The target is an HTH araC/xylS-type domain-containing protein, and the binder is a helical minibinder of 93 residues. All structures and effects on binding described here come from computational prediction, and none from experiment.

Target sequence: MSAFIQSILSEYSSIYANSSAVFVANGRAEPPGMAYRLPLPRLELTVKGVMTMLVPKGTDKIMRFEQPVGTITYIPANGWNLPDWSTPVISLSLVLSRQDIGFSMINWDGHQFKEVEKFALQHASVNIRDHILQLTEELAWSQDTTSETFSHLVLALANNIYDQLSQTTSNHINVSLIDDIKCYIDNNFDQSVSRDSVAAFFNISPSYLSRLFTRSSEVKFNEYLTQTRIAKSRLLLINTTLKIREISAKSGFIDNNYFCKVFKLINECTPMEYRKINRNHSLTNKS

Starting binder sequence: MRPLTDLDRELTRAQADLVEETQRRGGPLVGVPRPLLERFLQAFARVVAAQPDATDRMKASLATFALDHDVLPRELEAILALADRYIEAVRRE

The two are predicted to dock like this:
């Protein structure tokens, strides 16, 4: 489903930057066989190729309509359309309810489906979208659909949906990346790790790394690295007989004097004092 | 040979009956009584058989209809396979 969302965002952003055409299927003609009718409004989008379909217009007219990339057809509740599938097309259908948006994407190669994907976006707070949709429905059925007002309402609806999808995807990506960065630090703290080297490993800028880490963590990058190194040094102090200078180096510190300063700042005792106190507790626990 | 307009009218009626049943039950298309689904697929197959060049296009329409009536993509493969069997049966007649 993540690939589907990314595909929508990529194609949507490319298509609608240049779109100015909005169509409506608001006629009263009876639908032919296999016509597509739902009690909910829909948006029909052509992602690739051209969608040829029958749509009702006027009192009893059925029109054959070719919908190119970069255009939207609004189908009001209980309206209908009939794609004829005469040419290859990738189409995206949105079914709009008050609480949910249903997405269906079909890749038709002219002979068979290549891909069929379907998902729903549930949203608890959609007051703005609901108001836009109600106004759009009223204008669609009023037969005053040549106005720029109707066209702008349909585009506002589409942009509102696009923004919700973009924000959801962006938040997911950022959370996953920060977890990967923390994991990398936890596994590599004892080496020459810096903001620049971690940013290079993850193929991002050092400035972006700093902003991402600060936004998603309670501490800055350098603080997290230092805390990780000090935590490891505490385990070495308890579990080994290594000299303090050796523990400093194995914990990733270049300067032993700096290690001792930071250790005392964080733990409120020197490394040697920490070892003495916690080895005595360890011997007590083993007895 | 029956006229295509008669076959299309029968398909339209069978489809409307199917949609009415899904609305009455409040469930997905695959949950309707089997005889109703089979009547629809038989009417669909007759229209497809009368238009051999349109077979793939008609199956695309069937797929989109099923998806919009809460058929899952995995269930869709079963419906299309069943439709294929009815089309083959009509063509042998």
């Amino acid at each position: 489903m993540s690939a589907f969302i990314q595909s929508i965002l990529s194609e949507y952003s490319s298509i609608y930057a240049n779109s100015s055409a909005v169509f409506v299927a608001n006629g009263r003609a009876e639908p032919p066989g296999m016509a597509y009718r739902l009690p909910l409004p829909r948006l029909e989008l052509t992602v690739k190729g051209v969608m040829t379909m029958l749509v009702p217009k006027g009192t009893d007219k059925i029109m054959r309509f070719e919908q190119p990339v970069g255009t939207i057809t609004y189908i009001p509740a209980n309206g209908w359309n009939l794609p004829d599938w005469s040419t290859p097309v990738i189409s995206l259908s949105l079914v709009l309810s008050r609480q949910d948006i249903g997405f269906s994407m079909i890749n038709w190669d002219g002979h068979q489906f290549k891909e069929v994907e379907k998902f729903a976006l549930q949203h608890a707070s959609v007051n703005i979208r609901d108001h836009i949709l109600q106004l759009t429905e009223e204008l669609a059925w009023s037969q005053d659909t040549t106005s720029e007002t109707f066209s702008h309402l349909v585009l506002a609806l589409a942009n509102n949906i696009y923004d919700q999808l973009s924000q959801t995807t962006s938040n997911h990506i950022n959370v996953s990346l920060i977890d990967d960065i923390k994991c990398y630090i936890d596994n590599n703290f004892d080496q020459s790790v810096s903001r620049d080297s971690v940013a290079a490993f993850f193929n991002i800028s050092p400035s972006y790394l700093s902003r991402l880490f600060t936004r998603s963590s309670e501490v800055k990058f350098n603080e997290y690295l230092t805390q990780t190194r000090i935590a490891k040094s505490r385990l070495l102090l308890i579990n080994t007989t290594l000299k303090i200078r050796e523990i400093s180096a194995k914990s990733g510190f270049i300067d032993n004097n700096y290690f001792c300063k930071v250790f005392k700042l964080i733990n409120e005792c020197t490394p040697m004092e920490y070892r003495k106190i916690n080895r005595n507790h360890s011997l007590t626990n083993k007895s | 040979m029956r006229p295509l307009t008669d076959l299309d009218r029968e398909l339209t009626r069978a489809q409307a009956d199917l949609v009415e049943e899904t609305q009455r039950r409040g469930g997905p298309l695959v949950g309707v009584p089997r005889p109703l689904l089979e009547r629809f697929l038989q009417a669909f197959a007759r229209v497809v058989a009368a238009q051999p060049d349109a077979t793939d296009r008609m199956k695309a329409s069937l797929a989109t209809f099923a998806l919009d009536h809460d058929v899952l993509p995995r269930e869709l493969e079963a419906i299309l396979a069943l439709a294929d069997r009815y089309i083959e049966a009509v063509r042998r007649e």

The site combines loops and strands of the target. One loop carries G33, M34, A35 and Y36, and other loop segments supply D84, W85 and F113, next to the strand residues I106, W108, V116 and K118. In the starting design, binder helices 1, 2 and 3 all touch target M34, and helix 3 also runs across the neighbouring aromatic and strand residues.

## Step 1: position 67

Mutating L to V at position 67, in helix 3, gives a predicted loss in binding. Binder L67 rests against target V116, and its backbone forms a hydrogen bond to target K118. The variant cannot be placed reliably on the target, so its contacts are unknown. Valine is shorter and less suited to a helix, and either property could disturb this contact. Leucine is retained.

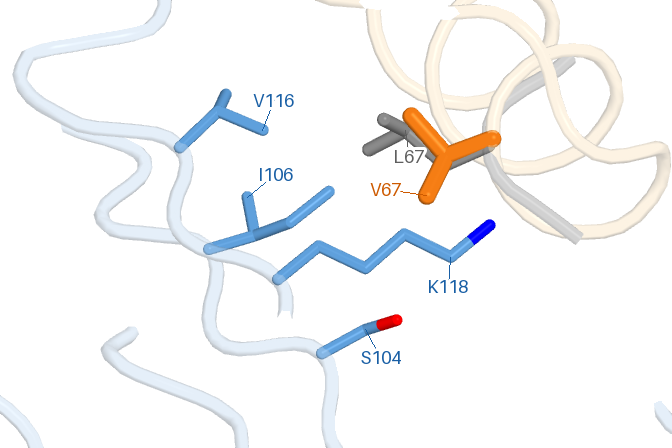
L to V at binder position 67, overlaid on the earlier pose, with the old side chain in gray, the new one in orange, and target S104, I106, V116 and K118 in blue. Here and below, any dashes link polar atoms that lie close in one sampled model; the text goes by what most predictions agree on, which may be fewer bonds.

## Step 2: position 71

With V to Q at position 71, the design scores level with the starting design. This binder residue lies in a loop, and neither side chain makes a lasting contact with the target, which probably explains why the change in polarity matters so little. The mutation is not carried forward.

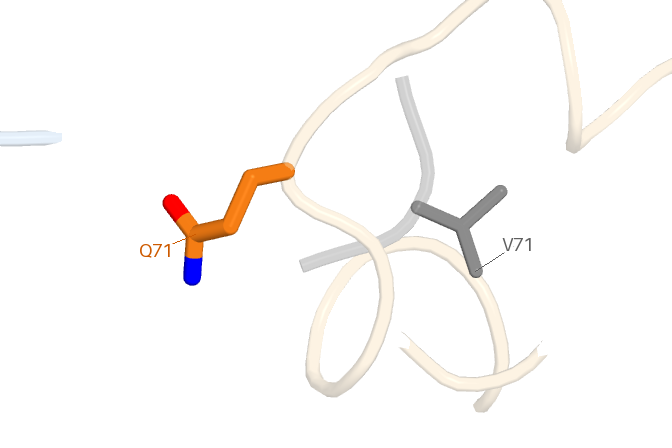
V to Q at binder position 71, with no target residue near enough to be drawn.

## Step 3: position 64

The mutation T to V at position 64, in helix 3, is superior by the score. Binder T64 contacts target W85 and I106, whereas V64 contacts W85 and F113. Valine has nearly the shape of threonine but carries a methyl in place of the hydroxyl, which plausibly suits these aromatic neighbours better. The predicted gain comes even though binder D68 loses its hydrogen bond to target Y36. This variant becomes the best design so far.

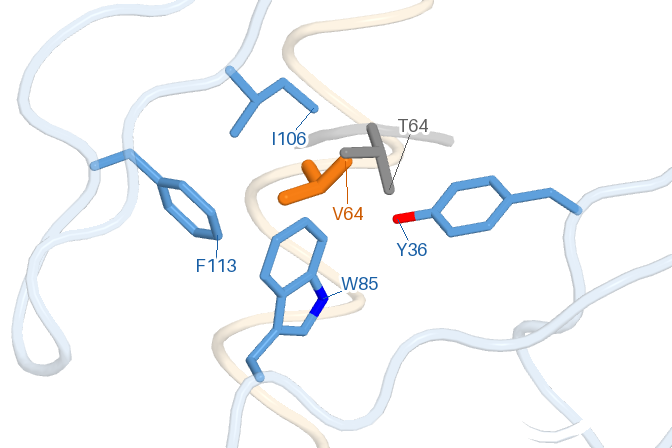
T to V at binder position 64, with target Y36, W85, I106 and F113.

## Step 4: position 11

Changing L to R at position 11, in helix 1, produces a large predicted loss. Binder L11 lies against target G33 and M34, and the arginine variant has no dependable modelled pose. A glycine and a methionine offer close nonpolar contact but no counter-charge, so a long, positively charged side chain is probably hard to accommodate. L11 stays.

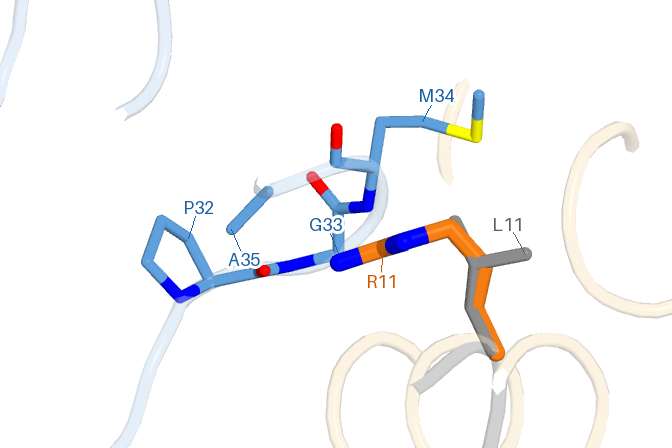
L to R at binder position 11, overlaid on the earlier pose, with target P32, G33, M34 and A35.

## Step 5: position 44

The variant with F to H at position 44, in helix 2, is predicted to bind worse than the best design so far. Both rings touch target M34, but the binder sits differently with histidine. The smaller, more polar ring may be a poorer partner for methionine, or may support the binder's own helices less well. The design keeps F44.

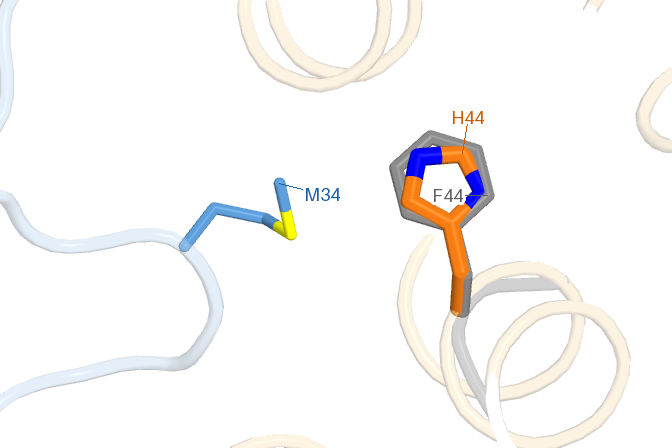
F to H at binder position 44, with target M34.

## Step 6: position 15

With Q to F at position 15, in helix 1, the design scores far below the best design so far. Binder Q15 both lies against target M34 and forms a hydrogen bond to its backbone. No trustworthy pose emerges for the variant. Phenylalanine cannot make that hydrogen bond, and its absence, perhaps together with the bulk of the ring, is a likely cause. The mutation is discarded.

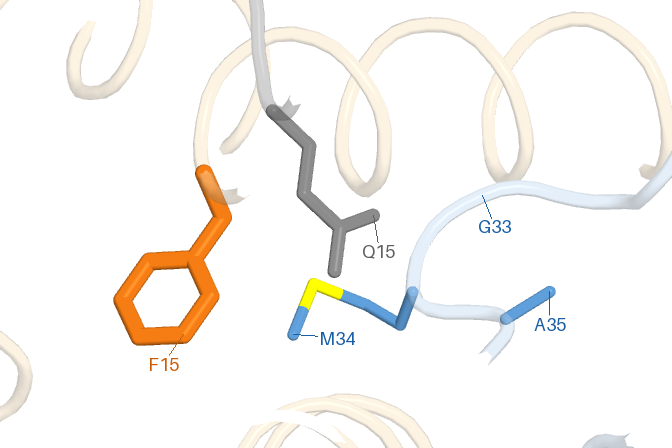
Q to F at binder position 15, overlaid on the earlier pose, with target G33, M34 and A35.

## Step 7: position 11

The mutation L to F at position 11 is markedly inferior by the score. Where leucine sits against target G33 and M34, phenylalanine leaves the placement of the binder uncertain. Since the new side chain is also hydrophobic, the result suggests that size and shape matter beside this loop, in addition to polarity. The best design so far is unchanged.

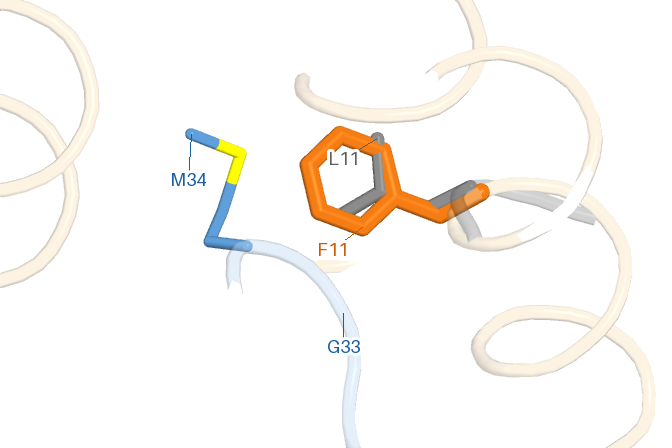
L to F at binder position 11, overlaid on the earlier pose, with target G33 and M34.

## Step 8: positions 40 and 64

Together, F to L at position 40 and V to Y at position 64 give a predicted gain. In helix 2, binder F40 touches target M34, while L40 has no persistent target contact. In helix 3, Y64 keeps the contacts of valine with target W85 and F113 and extends to Y36 and I106. A large ring is a reasonable match for this broad, largely aromatic surface.

The pose also moves. Binder D68 gains a salt bridge to target K118 as binder D70 loses one, and binder A60 leaves target F113. Because the mutations arrive together, the gain cannot be assigned to either alone. Both are carried forward in the new best design so far.

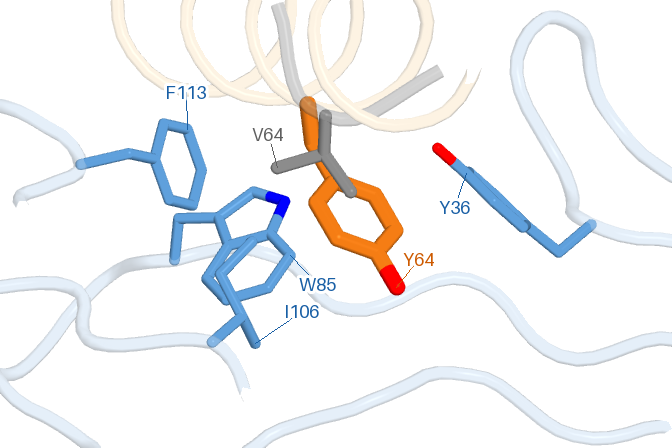
V to Y at binder position 64, with target Y36, W85, I106 and F113.

## Step 9: position 11

A large predicted loss follows from N in place of L at position 11. Asparagine only grazes target M34 and gives up the leucine's contact with G33. The binder shifts, Q15 loses its hydrogen bond to the backbone of target M34, and binder S61 loses its contact with the same residue. New contacts from binder M1, L4 and D8 evidently do not compensate. Although close to leucine in size, asparagine is probably too polar for this spot, and it is not adopted.

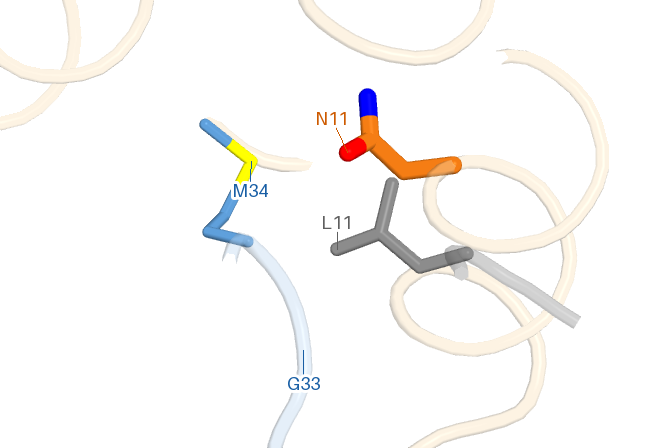
L to N at binder position 11, with target G33 and M34.

## Step 10: position 62

The variant with L to I at position 62, in helix 3, is predicted to bind much worse. Binder L62 contacts target M34, whereas I62 merely brushes target Y36 in an altered pose. Binder D8 loses its hold on target P32 and G33, and binder R9 loses its salt bridge to target E30, although Q15 and V19 gain contacts with the same loop. Isoleucine branches closer to the backbone than leucine does, and this difference may be enough to change how the helices sit around M34. L62 is kept.

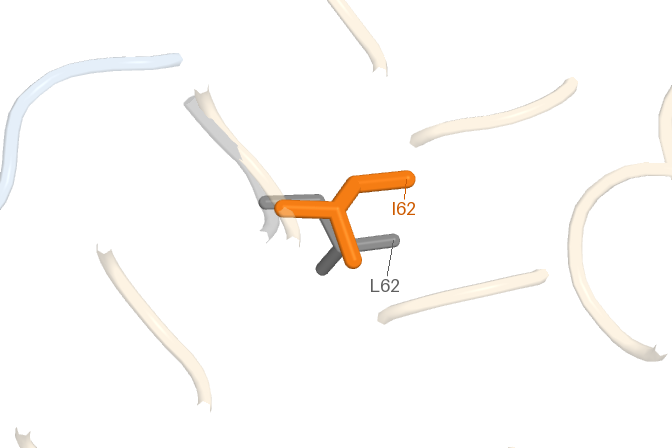
L to I at binder position 62, with no target residue near enough to be drawn.

## Step 11: position 64

Mutating Y to Q at position 64 yields a design that scores below the best design so far. Binder Q64 still touches target W85 and F113 and adds a hydrogen bond to W85, but it lacks the tyrosine's contacts with Y36 and I106. Broad coverage by a ring therefore appears to be worth more here than the added polar bond. Tyrosine remains.

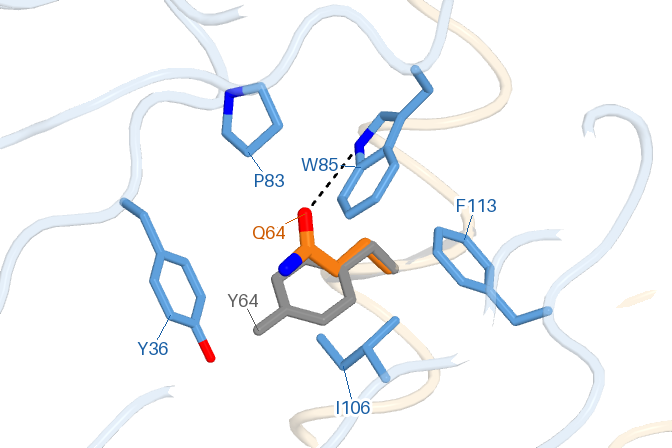
Y to Q at binder position 64, with target Y36, P83, W85, I106 and F113.

## Step 12: position 11

With L to V at position 11, predicted binding is essentially unchanged. Valine preserves the contacts with target G33 and M34. The pose adjusts, bringing binder M1 to target L54 and binder L4 to target E30, and letting binder S61 form a hydrogen bond to target W85. Set beside arginine, phenylalanine and asparagine, valine suggests that this position needs a compact aliphatic side chain. It offers no clear advantage, so leucine stays.

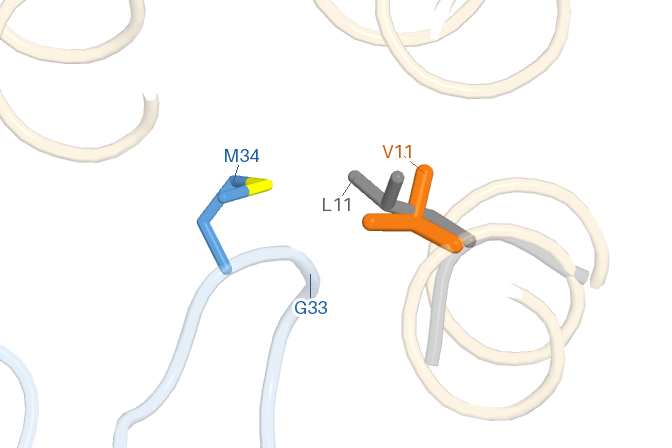
L to V at binder position 11, with target G33 and M34.

## Step 13: positions 15 and 64

The combination of Q to M at position 15 and Y to Q at position 64 is far inferior by the score, and no reliable pose is obtained. It removes both the amide that bonds to the backbone of target M34 and the ring that spans target Y36, W85, I106 and F113. Glutamine at position 64 alone costs less in step 11, so methionine at position 15 seems to add to the loss. Like phenylalanine, it cannot replace the hydrogen bond of Q15. Neither mutation is kept.

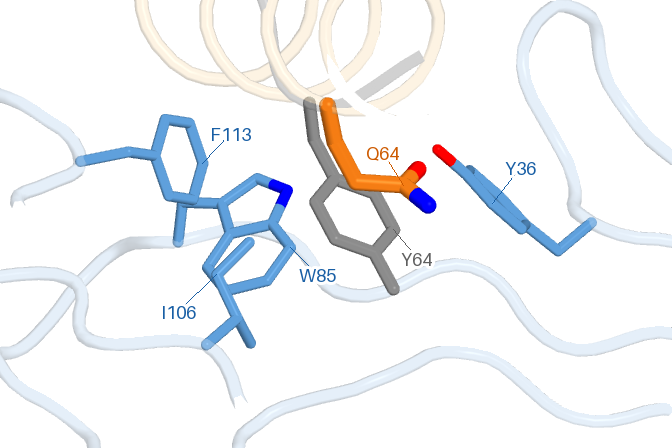
Y to Q at binder position 64 in the double variant, overlaid on the earlier pose, with target Y36, W85, I106 and F113.

## Step 14: position 58

The variant with M to Y at position 58, in helix 3, scores on a par with the best design so far. Binder M58 makes only marginal contact with target G33 and M34, while Y58 lies more fully against M34. The position evidently has room for a ring, but the contacts do not explain why the closer fit brings no predicted gain. Methionine is retained.

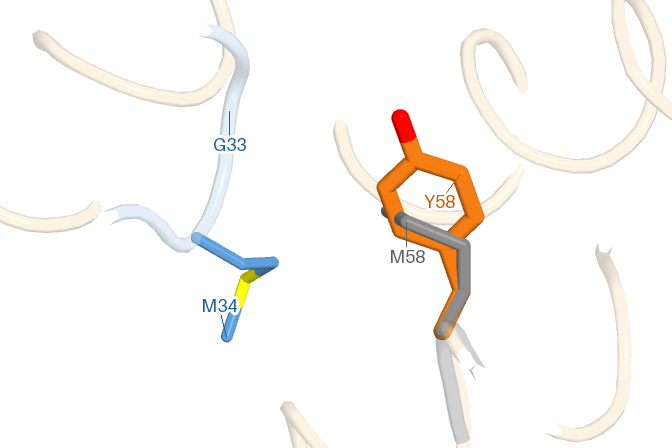
M to Y at binder position 58, with target G33 and M34.

## Step 15: position 61

Changing S to L at position 61, in helix 3, results in a large predicted loss. Binder S61 touches target M34. Leucine reaches target L82 and W85 as well, but the binder moves from its earlier pose. One interpretation is that the gap between helix 3 and the target fits only a small side chain, so that leucine makes its added contacts at the expense of the overall fit. S61 stays.

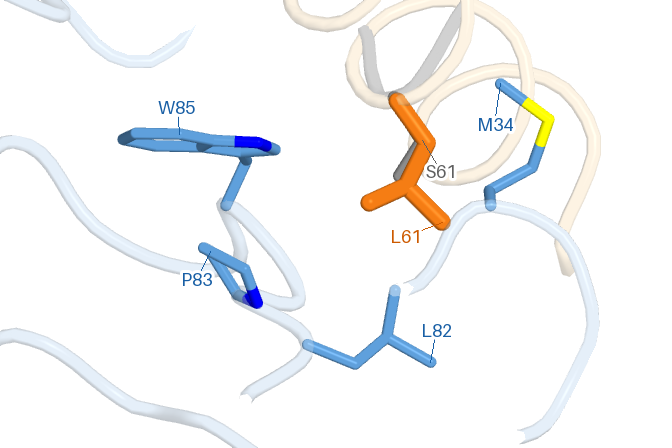
S to L at binder position 61, with target M34, L82, P83 and W85.

## Step 16: position 11

The mutation L to F at position 11, now in the design carrying L40 and Y64, scores far below the best design so far. This time the contacts can be read, and F11 still touches target G33 and M34. However, binder Q15 loses both its packing and its backbone hydrogen bond at M34, and binder F65 also loses contact with M34. A salt bridge regained between binder D70 and target K118 does not offset this. The ring probably crowds its neighbours away from the methionine, and the mutation is again dropped.

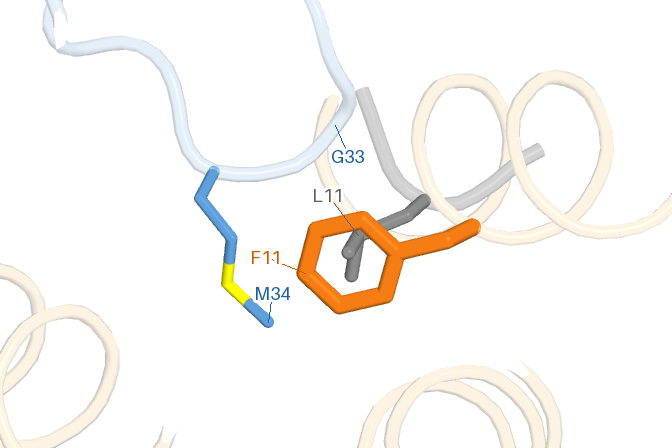
L to F at binder position 11, with target G33 and M34.

## Step 17: position 68

With D to E at position 68, in helix 3, the design is predicted to bind better. Both binder residues lie against target Y36 and form a backbone hydrogen bond to target K118. Aspartate also makes a salt bridge to K118, which glutamate exchanges for a hydrogen bond to target S104, presumably reached through its extra methylene. Elsewhere, binder Q15 gains a hydrogen bond to the backbone of target A35, binder Q23 meets target P39, and binder M58 settles against target M34. The predicted gain may reflect this wider fit as well as the new bond. The mutation is kept.

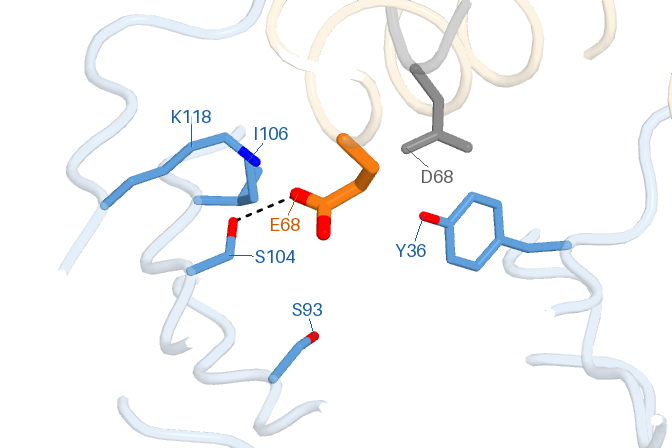
D to E at binder position 68, with target Y36, S93, S104, I106 and K118.

## The final design and what the target favors

The best design overall is that of step 17. It differs from the start by F to L at position 40, T to Y at position 64 and D to E at position 68. It scores far above the starting design, and its interface is predicted with confidence.

Final binder sequence: MRPLTDLDRELTRAQADLVEETQRRGGPLVGVPRPLLERLLQAFARVVAAQPDATDRMKASLAYFALEHDVLPRELEAILALADRYIEAVRRE

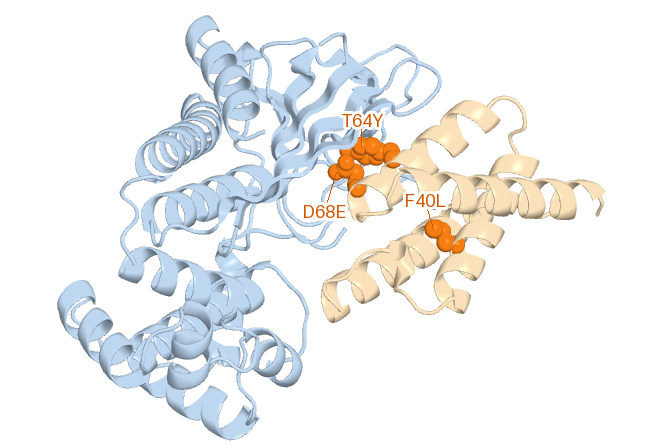
The final complex, with the target in pale blue, the binder in pale orange and the side chains that differ from the start as orange spheres.

The predictions favor a binder that closely surrounds target M34, here with L11, Q15, F44, M58, S61, L62 and F65. They prefer a compact aliphatic residue, leucine or valine, at position 11, and a glutamine at position 15 that can bond to the target backbone. Phenylalanine is favored over histidine at position 44, the small serine over leucine at 61, and leucine over isoleucine at 62. Along the same target loop, binder D8 contacts P32 and G33 and binder R9 pairs with E30, although neither is varied here.

On the adjoining surface, the predictions favor a tyrosine at binder position 64 that covers target Y36, W85, I106 and F113. They also favor leucine at position 67, against target F113 and V116, and a glutamate at position 68 long enough to reach target S104. The backbones of these two residues bond to target K118, which also forms a salt bridge with binder D70.

The changes to avoid, according to the predictions, are polar, charged or aromatic residues at position 11, nonpolar replacements at 15, added bulk at 61, and branching next to the backbone at 62 and 67. Added contacts are not enough in themselves, especially when they disturb the fit around target M34.